The target is the type IV secretion protein Rhs from Psychrobacillus.

Target sequence: MNKLKNAIQNNTFNVDELSEIRKEMADLGITKVYDEALIKIDFGKYLRGLMGDPPSAMINPHAHHILFKKGLGQKQQELVREGQEILRRYGVDPIIGVENLVWAPNAVTGQHSLDALKEVVARLRAIEAIDGDFDDIVETLNDLGDIASTR

Starting minibinder sequence: MVTLEDVRRAYEEFQRSGSSETMRATAAALARYQDQAEAAGRPYDEDLDPIASDFVFLLLRRLR

Modelled complex:
């Protein structure tokens, strides 16, 4: 079993520790390698350890990234990168931060659509455009997460 | 040109020594390997993943 995957998804390291090591990865020039390793963890197990079980009534729940952790194709990946940079500037880790994670029913087409991604990024851009703060980012993620979790 | 074997060898030296020099050599090898793959139109290489994951894990443990 992959030791990194096991340690992270069992909450052996908290988000602050993971964010700190990412700064070291940036100094070493390998943040892409680091992020690619992290997106492969079992986010269902990770989220259960941090937030408890999903709602009992939810059909086939999974841990869902409100802003996708990775885009399907180049167009989506450019939007994902932009949105992730906004989240990082506001102090939200887009991969492991619970502010960007929600329990959602089993994956449906609309959850990974280009239109859904455009809406999330547009909402994040709007907050940055008015010099919003961390609380504004979290509030908008909560709103988008409520939409994703009631599908 | 950096090969996957070069990356593995650098990582094995870091595992043995734990030194900052071998840590940076491993990171440089990882970065160069990934840069080569991207230049050739190959984004993330899954063969790199076991080495990258182990390296990141050892760095995480050093925070503790």
């Amino acid at each position: 079993m992959n030791k990194l995957k096991n340690a992270i998804q069992n909450n052996t390291f908290n988000v602050d520790e993971l964010s700190e090591i990412r700064k070291e990865m940036a100094d070493l020039g390998i943040t892409k390698v680091y992020d690619e390793a992290l997106i492969k963890i079992d986010f269902g197990k990770y989220l259960r350890g941090l937030m408890g079980d999903p709602p009992s009534a939810m059909i086939n729940p999974h841990a869902h990234h409100i802003l996708f952790k990775k885009g399907l194709g180049q167009k989506q990946q450019e939007l994902v990168r932009e949105g992730q940079e906004i989240l990082r500037r506001y102090g939200v880790d887009p991969i492991i931060g619970v502010e960007n994670l929600v329990w959602a029913p089993n994956a449906v087409t609309g959850q990974h659509s280009l239109d859904a991604l455009k809406e999330v990024v547009a909402r994040l851009r709007a907050i940055e455009a008015i010099d919003g703060d961390f609380d504004d980012i979290v509030e908008t993620l909560n709103d988008l997460g409520d939409i994703a979790s009631t599908r | 040109m950096v090969t996957l074997e070069d990356v593995r060898r650098a990582y094995e030296e870091f595992q043995r020594s734990g030194s900052s020099e071998t840590m940076r050599a491993t990171a440089a090898a990882l970065a160069r390997y990934q840069d080569q793959a991207e230049a050739a139109g190959r984004p993330y290489d899954e063969d790199l993943d076991p080495i990258a994951s182990d390296f990141v894990f050892l760095l995480l443990r050093r925070l503790r």

All binding outcomes here derive from predicted structures, so structures and outcomes alike are computed rather than measured.

Mutant E38D+L59G is predicted to be affinity-lowering relative to the starting design, which remains the running best. On binder helix 2, D38 keeps the salt bridge to target K32. On helix 3, L59 rests against target M25, whereas glycine only grazes target I21. Lost hydrophobic packing or glycine's weak helix propensity may be responsible, although the two substitutions are not separated.

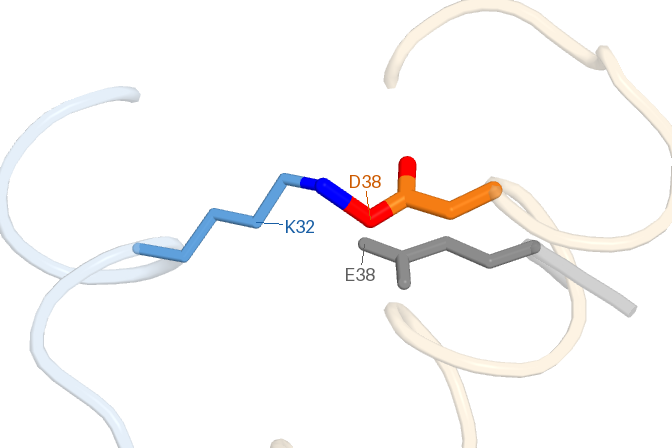
E38D is shown beside target K32, with the old side chain gray, the new one orange and the target in blue. In every panel, a dashed line is a polar contact in that particular model; a bond that most other predictions lack is treated as absent in the text.

Grafting E38M+R64Y onto the running best leaves its predicted grip unchanged. The binder gives up salt bridges to target K32 and E17 and a hydrogen bond to the target T12 backbone. M38 still lies against target K32, and Y64 against target F13 and E17, so packing may compensate.

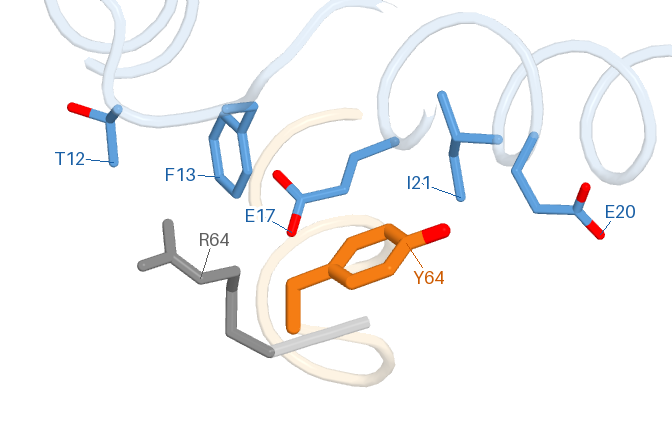
R64Y is shown with target T12, F13 and E17.

Given F57E+R64N, predicted binding drops. Binder F57 spans target K3, L4 and A7, but glutamate retains only K3. N64 loses the arginine's polar contacts and just brushes target F13. Either loss could contribute.

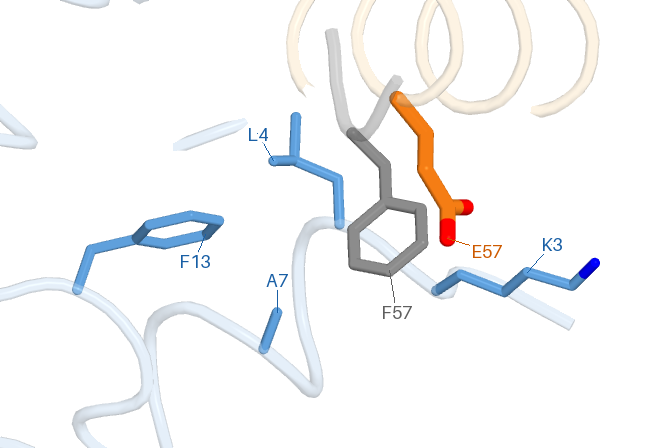
F57E is shown with target K3, L4 and A7.

The L60N mutant is predicted to be a far worse binder than the running best. Binder L60 sits among target F13, L18 and I21. Asparagine still reaches F13 and I21, but burying a polar amide among these hydrophobic side chains is probably costly.

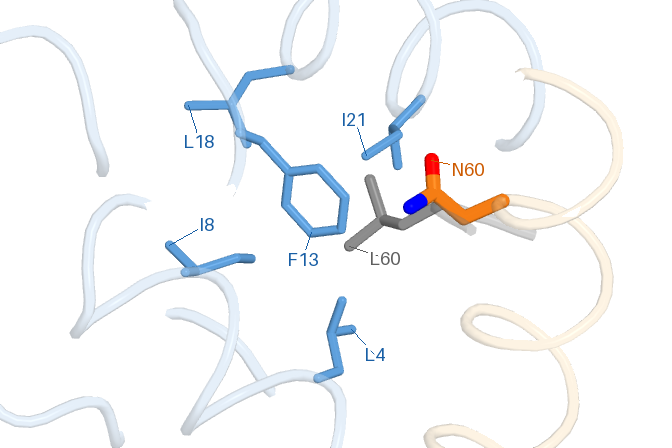
L60N is shown among target F13, L18 and I21.

The modelled interaction of L60F+L63V loses strength against the running best. F60 meets the same three target residues as leucine, while V63 loses target I21 and only skims target E24. Crowding at binder position 60 and shorter reach at 63 are both plausible causes.

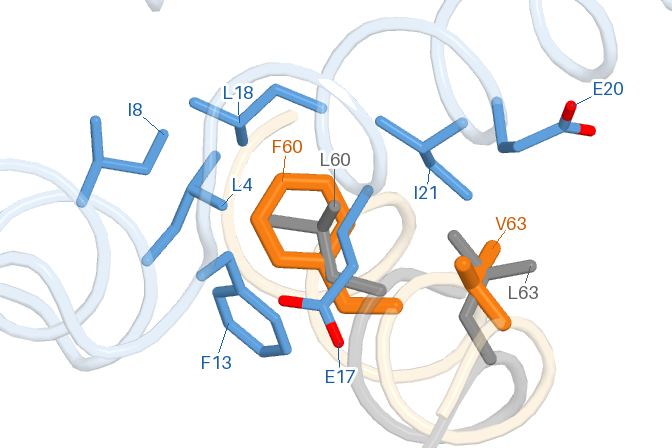
L60F+L63V is shown with target F13, L18 and I21.

The F55L mutant is predicted to perform on par with the running best. Leucine makes less contact with target I30, while binder M23 settles against target L28. The aromatic ring appears dispensable here.

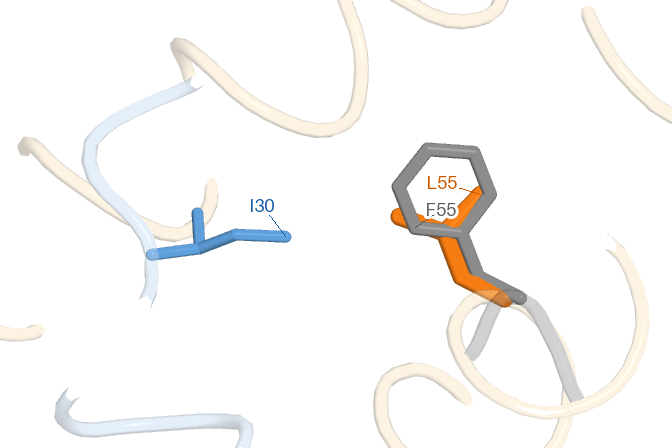
F55L is shown beside target I30.

Mutant R61D is computed to be affinity-preserving. Neither side chain holds a steady contact with the target, which may be why the charge reversal is tolerated.

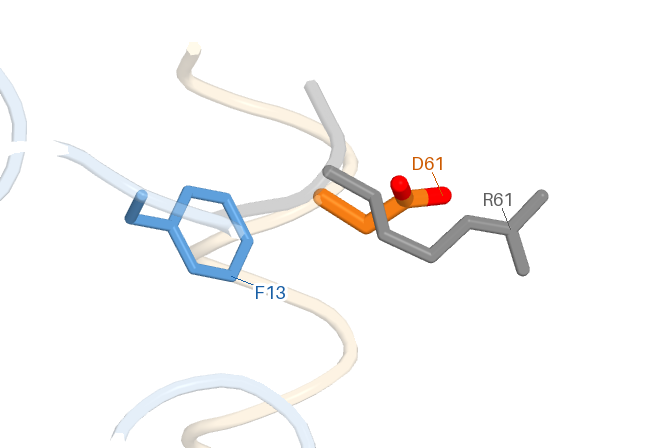
R61D is shown with target F13.

Introducing L30K greatly loosens the binder's predicted grip. Its L30, on helix 2, only grazes target I30, yet the mutant cannot be placed on the target with confidence. Lysine may disturb hydrophobic packing within the binder, but the contacts do not establish a cause.

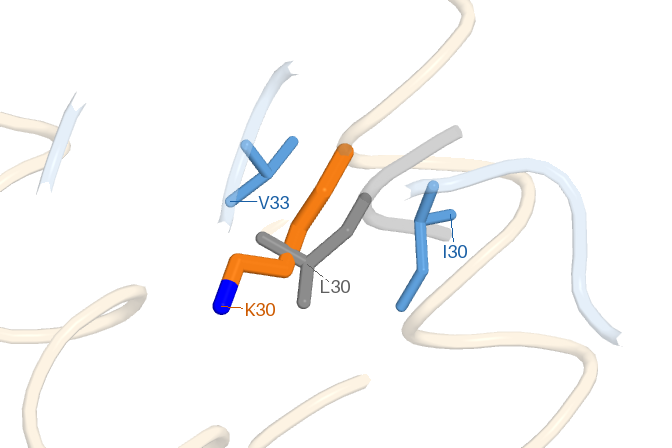
L30K is shown with target I30 and V33.

With A27L+A31M, predicted binding drops sharply. Binder A27 fits against target L28 and I30, and binder A31 lightly touches target G29 and I30. No reliable bound arrangement emerges for the mutant, suggesting that at least one of these sites lacks room for a large side chain.

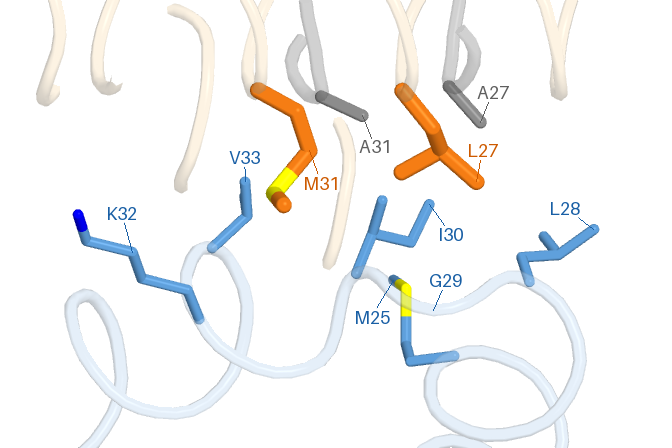
A27L+A31M is shown with target L28, G29 and I30.

The R64K mutant is expected to be as good a binder as the running best. Lysine keeps the salt bridge to target E17 but loses the contacts with target T12 and F13, which therefore seem nonessential at this position.

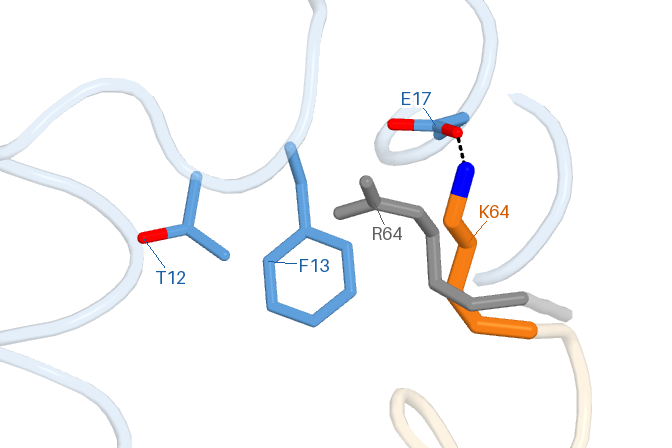
R64K is shown with target T12, F13 and E17.

The modelled interaction of M23K gains strength, and this mutant replaces the starting design as the running best. Where methionine only brushes target L28, lysine lies against it and forms a salt bridge with target E24. Its aliphatic stem and charged tip plausibly suit this pairing of hydrophobic and acidic neighbours. Elsewhere, binder L63 gains target E20, while binder D49 and L59 lose their packing with target K40 and M25, respectively.

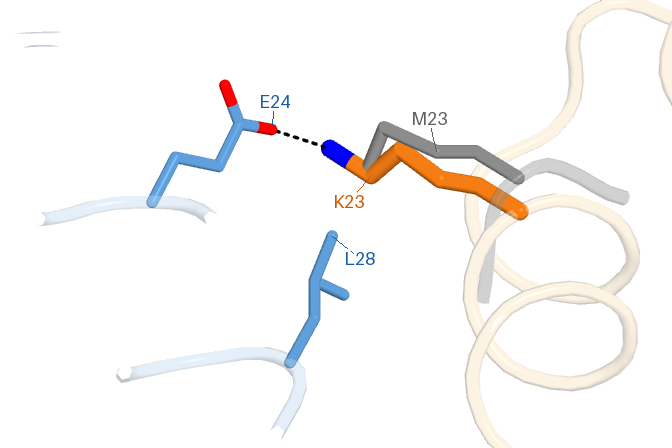
M23K is shown with target E24 and L28.

The L60W mutant is predicted to perform far worse than the running best. Tryptophan contacts target F13 and I21 but not L18, and binder S53 and F57 slip from target L4 and A7, respectively. The indole is probably too bulky for the site and may shift helix 3.

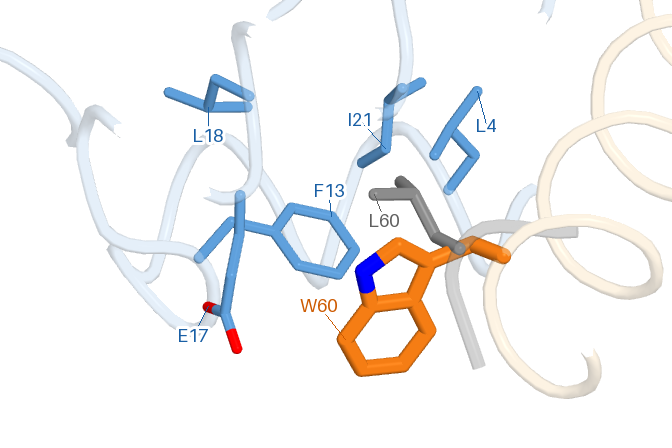
L60W is shown among target F13, L18 and I21.

Mutant L60A is predicted to preserve affinity and is not carried forward. Alanine keeps target F13 and I21 and loses L18, while binder V56 and L59 gain packing with target M25. Loss of the L18 contact alone thus cannot explain the asparagine and tryptophan results. The site seems to tolerate a small nonpolar residue better than polarity or bulk.

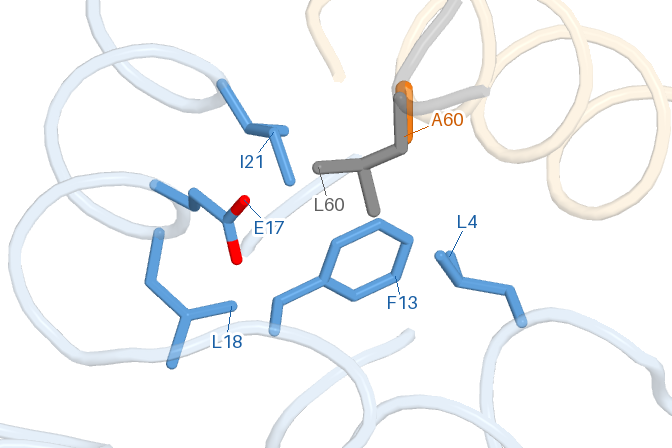
L60A is shown among target F13, L18 and I21.

Grafting A27V+S53T onto the running best greatly loosens its predicted grip. T53 stays against target L4 but lacks serine's hydrogen bond to target N2. V27 retains target L28 and I30, although binder K23 and F55 lose their packing on that pair. Both new residues are β-branched and may fit poorly in these helices, and neither can be blamed alone.

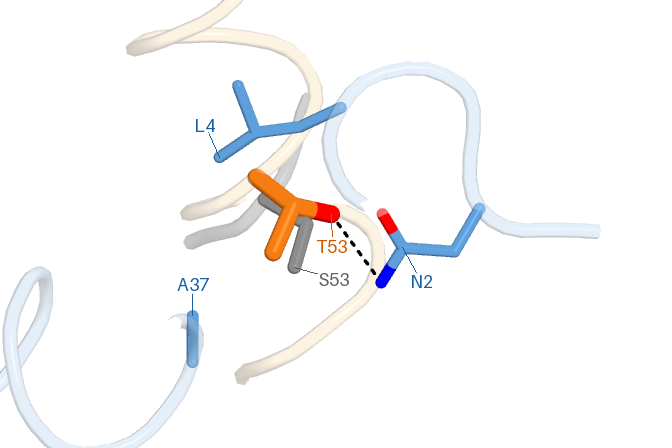
S53T is shown with target N2, L4 and A37.

Given A31G, predicted binding stays level. Glycine keeps a faint contact with target I30 and loses one with target G29, so the alanine methyl group apparently adds little.

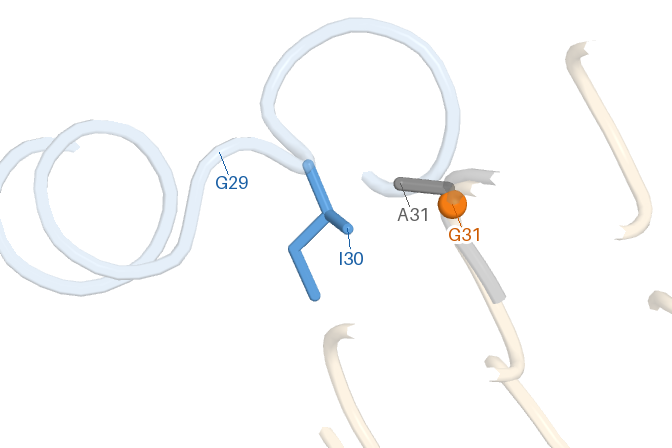
A31G is shown with target G29 and I30.

The S53E+F55L mutant is predicted to be a far worse binder than the running best. E53 touches target L4 but loses the hydrogen bond to target N2, and L55 trades packing on target L28 and I30 for a glancing contact with I30. Because F55L alone is neutral in the starting design, S53E is the likelier cause, though the background now includes M23K.

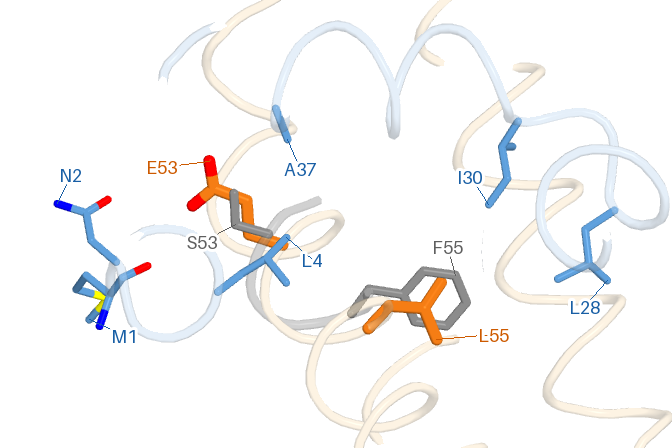
S53E+F55L is shown with target N2, L4, L28 and I30.

The modelled interaction of D45Y+L59F gains strength, making this mutant the running best. Binder D45 has no steady partner, whereas Y45 lies against target E36 and K40 and makes a backbone hydrogen bond to K40. F59 turns leucine's marginal contacts with target I21, E24, M25 and L28 into full packing. Binder R62 replaces K23 in the salt bridge to target E24, and binder Q34 gains a hydrogen bond to the target V33 backbone. Both rings plausibly bury more surface, but their contributions are not separated.

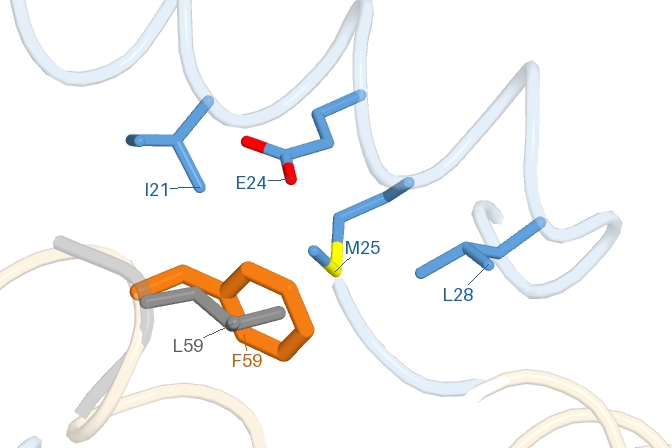
L59F is shown with target I21, E24, M25 and L28.

The R24Q mutant is predicted to perform on par with the running best and is not retained. Both side chains merely skim target L28, consistent with a peripheral position.

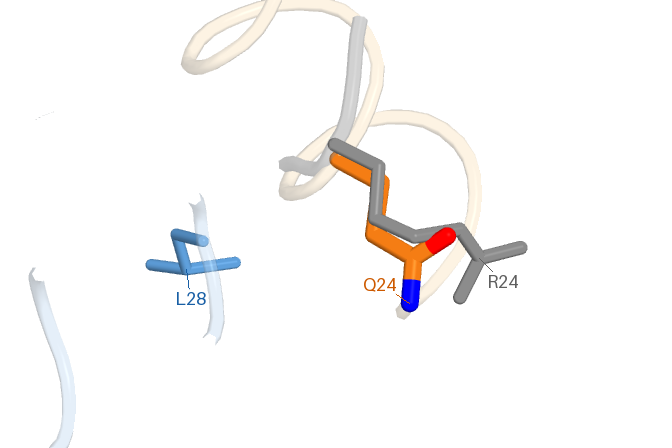
R24Q is shown beside target L28.

The best design overall is M23K+D45Y+L59F. Its interface is modelled with confidence, and it is predicted to bind far better than the starting design.

Final sequence: MVTLEDVRRAYEEFQRSGSSETKRATAAALARYQDQAEAAGRPYYEDLDPIASDFVFLFLRRLR

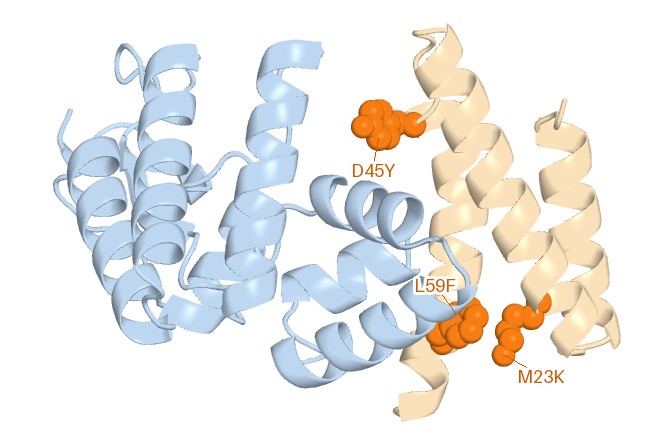
The final complex is shown with the target pale blue, the binder pale orange and the side chains of M23K+D45Y+L59F as orange spheres.

The predictions favor a binder whose helix 3 presents a largely hydrophobic face: V56 against target L4 and Y34, F57 against target K3 and L4, F59 across target I21, E24, M25 and L28, and L60 and L63 around target F13 and I21. Aromatic residues at binder positions 45 and 59 are favored as a pair. Position 60 suits leucine or alanine, and position 53 appears to suit a serine that can hydrogen bond to target N2.

On helix 2, the predictions favor lysine at position 23, near target E24 and L28, along with leucine at 30 and small residues at 27 and 31. Binder Q34, D35 and E38 add polar contacts around target K32 and V33. Binder positions 24, 38, 55, 61 and 64 each accept at least one alternative.

The predictions disfavor asparagine or tryptophan at binder position 60 and lysine at 30. With less certainty, since the evidence comes from paired substitutions, they also disfavor enlarging 27 or 31, replacing S53, placing glutamate at 57 or phenylalanine at 60, and shortening the side chains at 59 or 63.